# A minibinder against an Fe-S metabolism associated domain-containing protein

The binder covered a largely helical, strongly acidic surface of its target, an Fe-S metabolism associated domain-containing protein. Among the glutamates and aspartates lay a nonpolar patch that included a proline, a valine and a methionine.

Target sequence: MTDMPPKLAEIVDEFASAPRDVVLEMLLEFADAVPPLPAELAGHEGMEQVPECQTQFFLQATVQADGSVVTHFDCPPEAPTTRAFAGILAEGLAGATADEVLAVPDDLYARMGLAQAISPLRIRGGTAILARLKRQVAASSAEG

Starting binder, 67 residues: SREVRELRRRLRELLERFEGRPVEEALAGFPEVARMSPKLRRLFRVMVRTRSPEMVEVFAEAALAAQ

Here is the predicted structure of the unmutated complex.
């Protein structure tokens, strides 16, 4: 039986417990924390674009030989809500196994209470990021 | 506990002292936060930017629990 990654579960609890008036500021903190792409990915080779985000958003997720998942995201600074979604996953999935990542519920953002703070369009973008990331993890696991 | 009450008092004084100032100035007024986890540094910045009384409680409890 596999639960979602512990770090991500902790972030979900942070948002679910947060005072309503600070949720947007918490999102901005995650947006600011997105790790930069490594130099070898600067051209987005091997990365998937996520058009649902309505911006130039790219992601790559791979399963390492040790079973852990590595993620990379690139998103313009002018799209802070979308960057926040990437930041949440970058921190929450760090060191997670493929099975833990695949266990993340599709309604992650509803569990975090974000639907009450941000628009349905933004939520659809975040949902697409997660769905596409999970598909990449599943595909990477099947190669082994 | 006495520790959490003292920390809350100090945080409230910090928020008052640095009202209207950049977050970086409040960080200088609470240098211990530089050695805290990324989560705690995040909570501190949210507390300072929002000036939320509830976030003083959230941060103080989380900071002491991490000791």
């Amino acid at each position: 039986m596999t639960d979602m990654p512990p770090k991500l579960a902790e972030i979900v609890d942070e948002f679910a417990s947060a005072p309503r008036d600070v949720v947007l500021e918490m999102l901005l903190e995650f947006a600011d924390a997105v790790p930069p792409l490594p130099a070898e990915l600067a051209g987005h080779e091997g990365m998937e674009q996520v058009p649902e985000c309505q911006t130039q958003f790219f992601l790559q997720a791979t399963v390492q030989a040790d079973g852990s998942v590595v993620t990379h995201f690139d998103c313009p600074p002018e799209a802070p809500t979308t960057r926040a979604f990437a930041g949440i996953l970058a921190e929450g999935l760090a060191g997670a196994t493929a099975d833990e990542v695949l266990a993340v519920p599709d309604d992650l953002y509803a569990r975090m209470g974000l639907a009450q703070a941000i628009s349905p369009l933004r939520i659809r973008g975040g949902t697409a990021i997660l769905a596409r990331l999970k598909r990449q993890v599943a595909a990477s696991s099947a190669e082994g | 506990s006495r520790e959490v009450r003292e920390l809350r008092r100090r945080l409230r004084e910090l928020l008052e002292r640095f009202e209207g100032r950049p977050v970086e100035e409040a960080l200088a007024g609470f240098p211990e936060v530089a050695r805290m986890s990324p989560k705690l540094r995040r909570l501190f910045r949210v507390m300072v930017r929002t000036r939320s009384p509830e976030m003083v409680e959230v941060f103080a409890e989380a900071a002491l629990a991490a000791q």

The starting binder met this surface with helices 4 and 5. All structures and outcomes were computed, and none was checked by experiment. Each design was made from, and compared with, the best so far, called the parent.

## Design 1

With lysine in place of Arg49 in helix 4, predicted binding was stronger. Like the arginine, the lysine lay against target Glu25 and formed salt bridges with target Glu25 and Glu29. Either positive side chain suited this acidic pair, and the unchanged contacts did not explain the gain. Lys49 was carried forward.

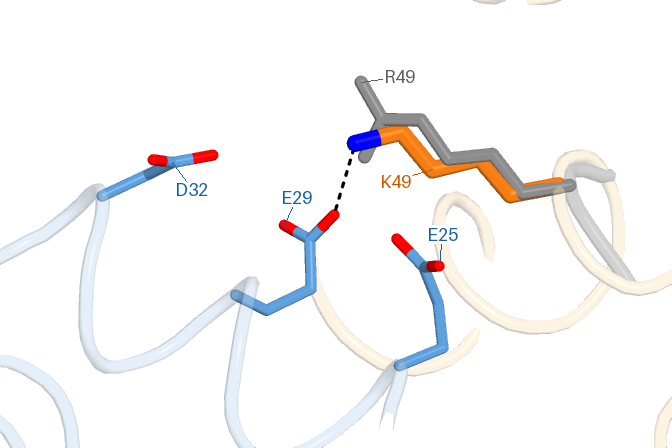
Lysine (orange) in place of Arg49 (gray), with target Glu25, Glu29 and Asp32 (blue). These views use one predicted model apiece and draw its polar contacts as dashes; the description keeps to bonds found in a majority of the models.

## Design 2

Glutamine in place of Leu43, in helix 4, strengthened predicted binding. The leucine had made no consistent target contact, and the glutamine only grazed target Glu14. Elsewhere, binder Ser52 gained a hydrogen bond to target Asp21 and binder Val58 settled against target Pro19, while binder Lys39 lost a salt bridge to target Glu10. The benefit may therefore have come indirectly, from a shift in how the binder sat. This design became the parent.

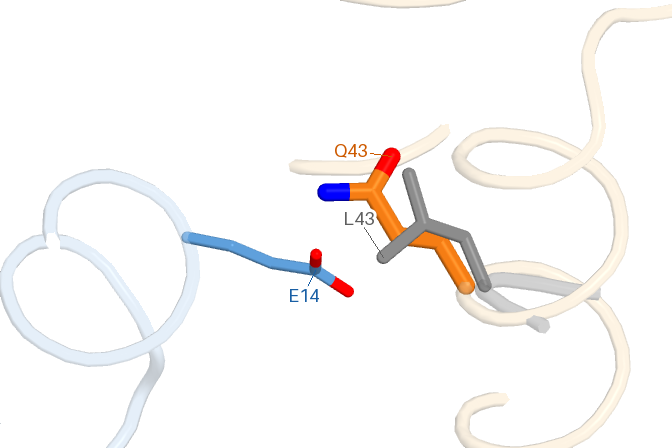
Glutamine in place of Leu43, with target Glu14.

## Design 3

Arginine in place of Val4, in helix 1, left predicted binding essentially unchanged. Neither side chain engaged the target, so the added charge was probably too remote to matter. The parent kept Val4.

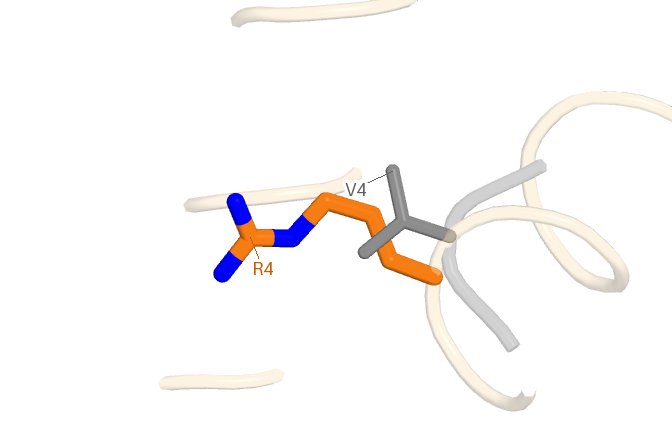
Arginine in place of Val4, with no target residue near enough to draw.

## Design 4

Lysine in place of Arg42, in helix 4, made predicted binding far weaker. The arginine had bridged target Glu14 and Glu91 while resting against target Glu29 and Phe30; the variant could not be placed reliably on the target. Charge alone seemed insufficient here, perhaps because arginine's longer reach and broad guanidinium group were needed to span both carboxylates. Arg42 stayed.

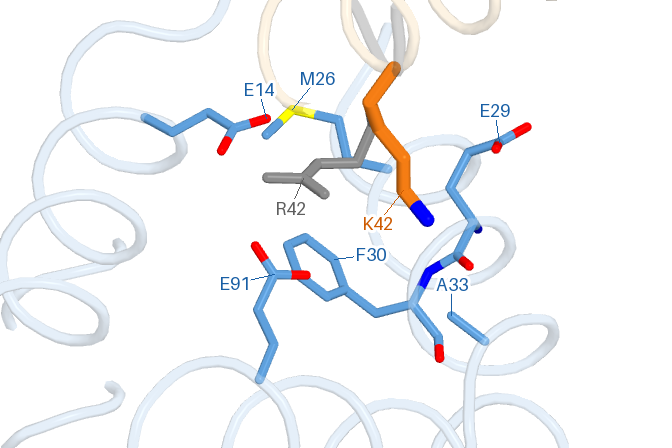
Lysine in place of Arg42, overlaid on the parent's pose, with target Glu14, Glu29, Phe30 and Glu91.

## Design 5

This design combined alanine in place of Glu13 in helix 1, alanine in place of Gly29 in helix 2 and arginine in place of Lys39 in helix 4. Predicted binding was stronger. Neither alanine site had a steady target contact before or after. Lys39 had leaned on target Glu14, whereas the arginine lay against target Glu10 and Glu14 and formed salt bridges with target Glu10 and Asp13. Those pairings offered a plausible explanation, but no edit was tested alone. All three were carried forward.

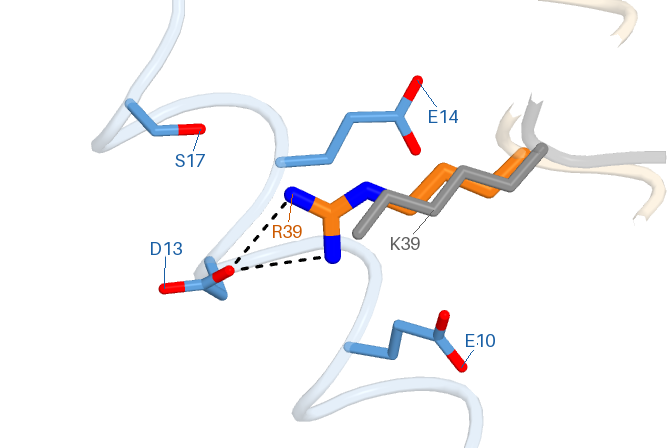
Arginine in place of Lys39, with target Glu10, Asp13, Glu14 and Ser17.

## Design 6

With methionine in place of Arg45 in helix 4, predicted binding fell sharply. The arginine had lain along target Glu29 and formed a salt bridge with it, and the variant had no dependable bound arrangement. Methionine offered length without charge, which suggested that the ion pair mattered. The edit was dropped.

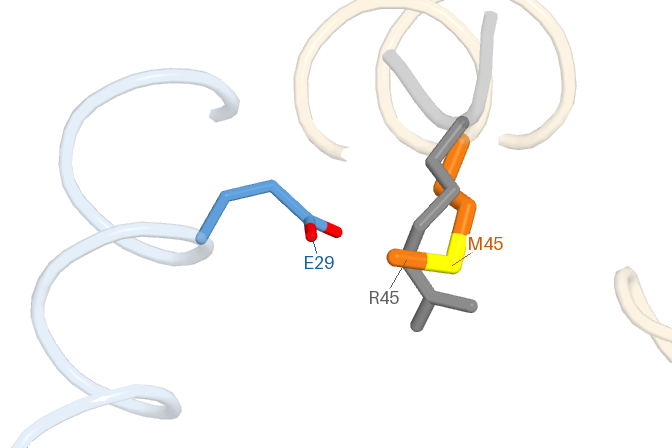
Methionine in place of Arg45, overlaid on the parent's pose, with target Glu29.

## Design 7

Phenylalanine in place of Ser52, in the loop between helices 4 and 5, gave much weaker predicted binding. The ring met target Pro19 and Val22, but the serine's hydrogen bond to target Asp21 was gone. Binder Val46 lost contact with target Val22, binder Glu54 left target Pro19, and binder Arg39 switched a salt bridge from target Asp13 to Glu14. The bulk appeared to disturb the surrounding fit, and Ser52 was retained.

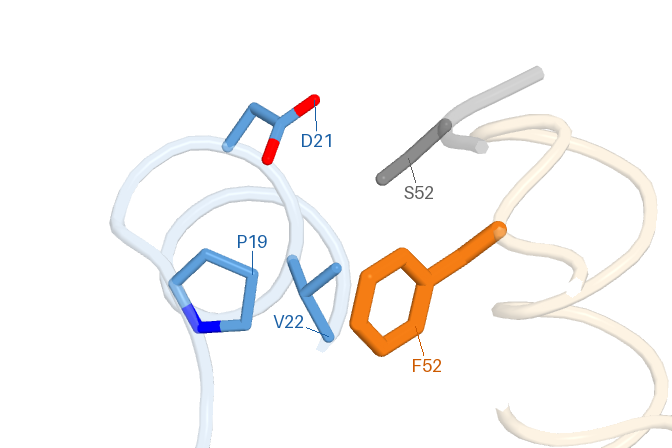
Phenylalanine in place of Ser52, with target Pro19, Asp21 and Val22.

## Design 8

The edits were arginine in place of Val46 in helix 4, arginine in place of Ser52 in the loop and leucine in place of Ala66 in helix 5. Predicted binding was far weaker, and no convincing complex emerged. Val46 had nestled against target Val22, Glu25 and Met26, Ser52 had bonded to target Asp21, and Ala66 had lacked a steady contact. Long, charged side chains may have crowded the first two sites, though the effects could not be separated. None was kept.

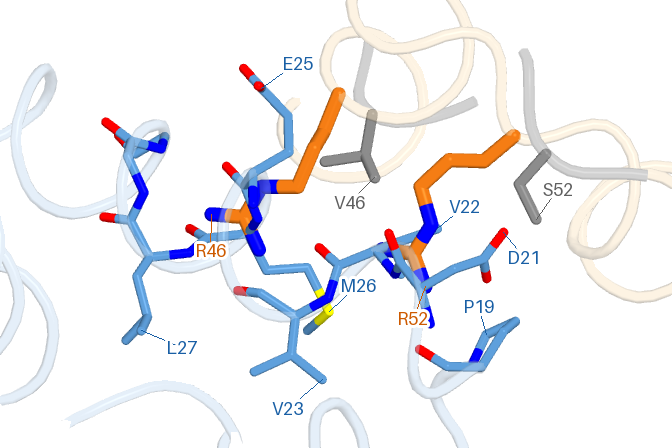
Arginines in place of Val46 and Ser52, overlaid on the parent's pose, with target Asp21, Val22, Glu25 and Met26.

## Design 9

Lysine in place of Glu54, in helix 5, weakened predicted binding. The glutamate had sat near the like charge of target Asp21, so a reversal looked favorable on charge alone. The lysine still touched target Pro19, but binder Ser52 lost its hydrogen bond to target Asp21, binder Val46 left target Val22, and binder Arg39 traded target Asp13 for Glu14 as a salt-bridge partner. These shifts may have outweighed any relief of repulsion. The parent stood.

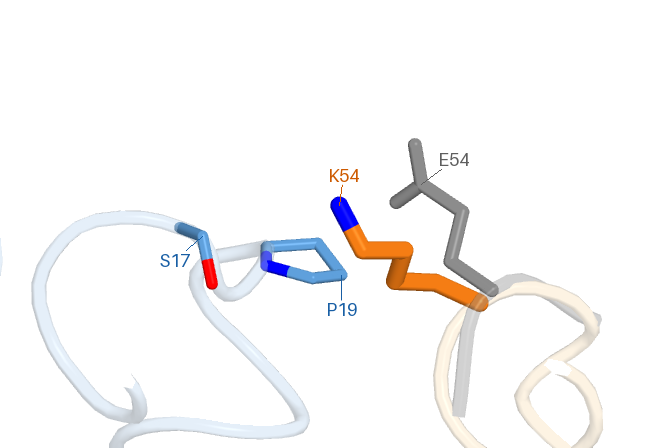
Lysine in place of Glu54, with the parent overlaid on the new pose beside target Ser17 and Pro19.

## Design 10

With glycine in place of Lys49, predicted binding was much weaker. The edit removed the side chain that had paired with target Glu25 and Glu29, and the binder's placement became uncertain. Lost charge was a likely cause, and glycine's flexibility may also have loosened helix 4. Lys49 remained.

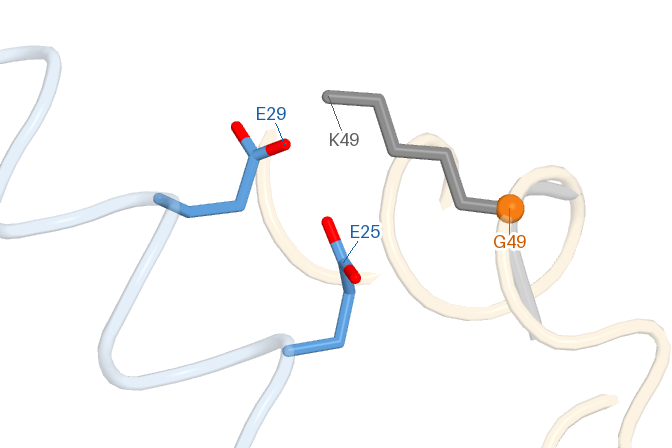
Glycine in place of Lys49, overlaid on the parent's pose, with target Glu25 and Glu29.

## Design 11

Histidine in place of Arg42, lysine in place of Val46 and methionine in place of Ser52 together weakened predicted binding severely. No trustworthy pose remained. Histidine, shorter and mostly neutral, was unlikely to bridge target Glu14 and Glu91; lysine put charge where valine had met target Val22 and Met26; and methionine had no hydroxyl for target Asp21. Any of these could have contributed, and all were discarded.

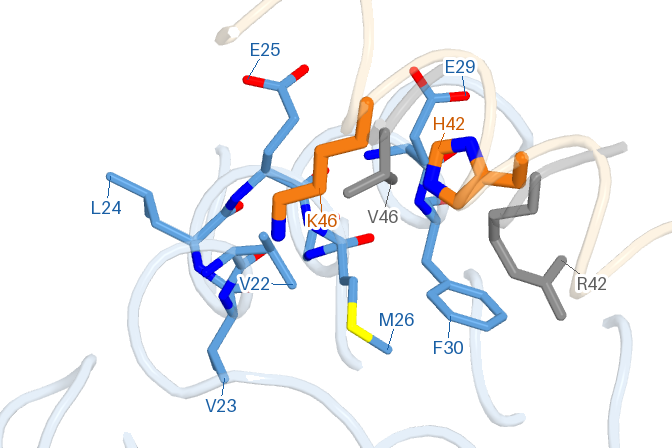
Histidine in place of Arg42 and lysine in place of Val46, overlaid on the parent's pose, with target Val22, Met26, Glu29 and Phe30.

## Design 12

Isoleucine in place of Thr50, in helix 4, caused a large drop in predicted binding. Both side chains sat against target Val22 and Glu25. However, binder Val46 lost target Val22, binder Ser52 lost its bond to target Asp21, and binder Glu54 no longer lay near that aspartate. The larger, nonpolar residue may have propped this part of the interface apart. Thr50 stayed.

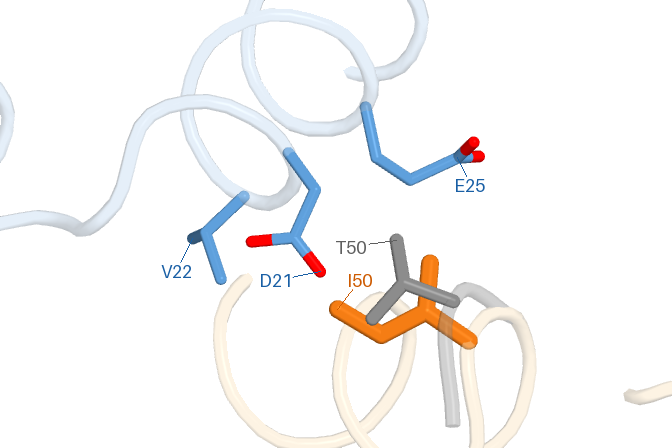
Isoleucine in place of Thr50, with target Asp21, Val22 and Glu25.

## Design 13

This design carried leucine in place of Val4 and histidine in place of Phe18, both in helix 1, with leucine in place of Gln43. Predicted binding came out far weaker. The helix 1 sites had no steady target contact either way, and position 43 still only brushed target Glu14. Binder Arg39 gained a salt bridge to target Glu14 but lost its packing there and its bridge to target Asp13, while binder Val46 left target Val22. Undoing the earlier glutamine edit may have hurt, as may disturbing the binder's own packing at Phe18. The parent was retained.

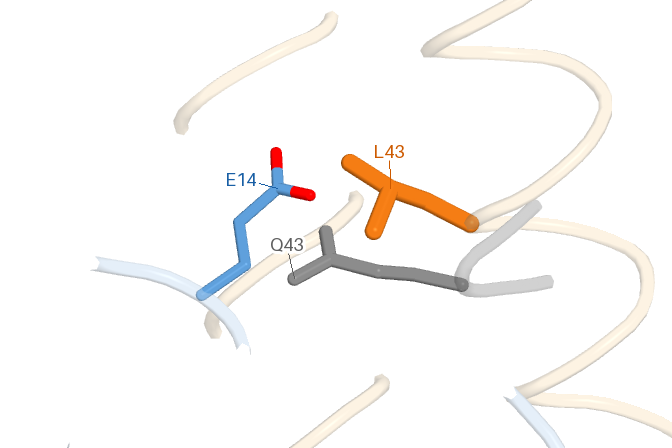
Leucine in place of Gln43, with target Glu14.

## Design 14

With isoleucine in place of Val46, predicted binding was weaker. The isoleucine kept the valine's contacts with target Val22, Glu25 and Met26 and also reached target Glu29. No lost contact explained the result, although the extra carbon may have crowded a glutamate that binder Arg45 and Lys49 both paired with. Val46 was kept.

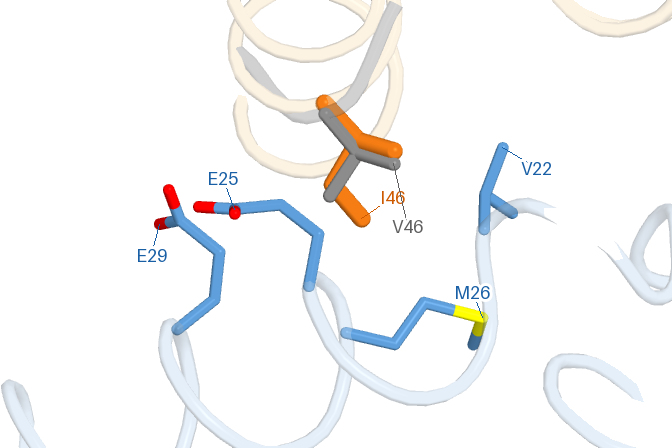
Isoleucine in place of Val46, with target Val22, Glu25, Met26 and Glu29.

## Design 15

Methionine in place of Ser52, this time alone, left predicted binding much weaker. Contact with target Val22 replaced the hydrogen bond to target Asp21. As with phenylalanine, binder Val46 and Glu54 lost target Val22 and Pro19 respectively, and binder Arg39 moved a salt bridge from target Asp13 to Glu14. Nonpolar contact again seemed a poor substitute for a small hydrogen-bond donor, and the edit was set aside.

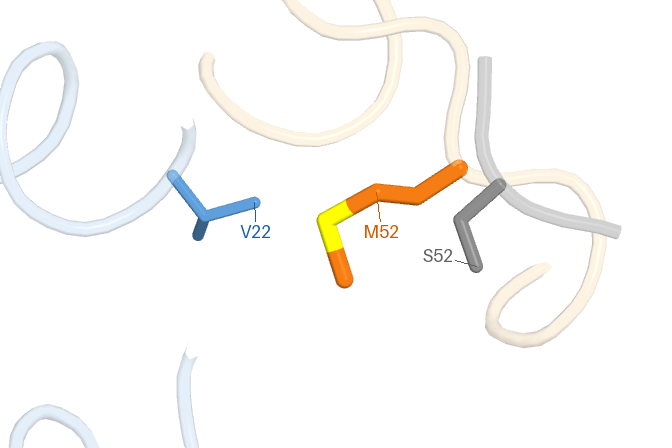
Methionine in place of Ser52, with the parent overlaid on the new pose beside target Val22.

## Design 16

Lysine in place of Arg42 came with alanine in place of Lys49 and arginine in place of Glu54. Predicted binding was far weaker, with no well-defined complex. The first edit had been damaging alone, at the site bridging target Glu14 and Glu91. Alanine could not pair with target Glu25 and Glu29, and the effect of arginine at the site beside target Pro19 remained unresolved. None was carried forward.

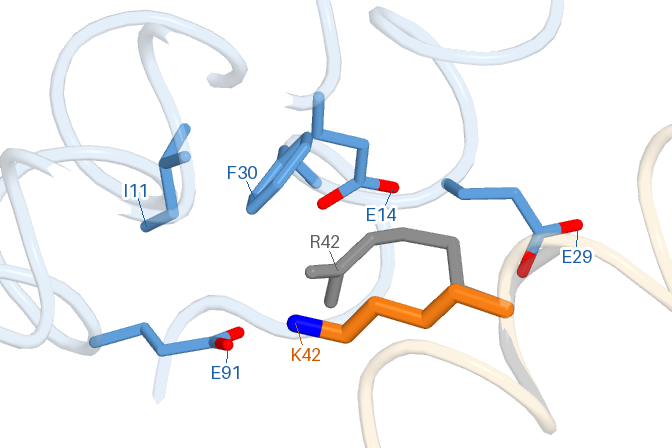
Lysine in place of Arg42, overlaid on the parent's pose, with target Ile11, Glu14, Glu29, Phe30 and Glu91.

## The final design and what the predictions favored

Design 5 was the best overall, with a confidently modelled interface and far stronger predicted binding than the start. It carried Ala13, Ala29, Arg39, Gln43 and Lys49.

Final sequence: SREVRELRRRLRALLERFEGRPVEEALAAFPEVARMSPRLRRQFRVMVKTRSPEMVEVFAEAALAAQ

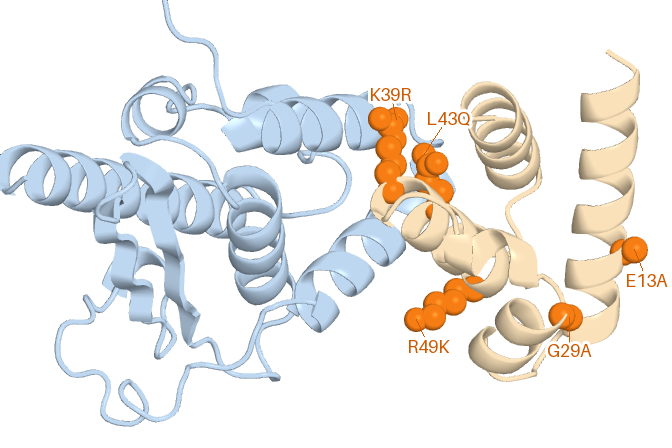
The final complex, with the target pale blue, the binder pale orange and side chains that differ from the start as orange spheres.

The predictions favored a row of positive side chains along binder helix 4: Arg39 for target Glu10 and Asp13, Arg42 for target Glu14 and Glu91, Arg45 for target Glu29, and Lys49 for target Glu25 and Glu29. The choice of cation mattered, with arginine preferred at 42 and lysine at 49. At the interface edge, glutamine did better than leucine at binder position 43.

Around target Val22, the predictions favored compact binder residues: Val46, Thr50 and a Ser52 able to hydrogen-bond to target Asp21. Binder Glu54, Met55 and Val58 covered target Pro19. The edits to avoid were those that removed charge at binder position 45 or 49, added bulk at 46, 50 or 52, or put lysine at 54, however well a positive charge seemed to suit the acidic surface.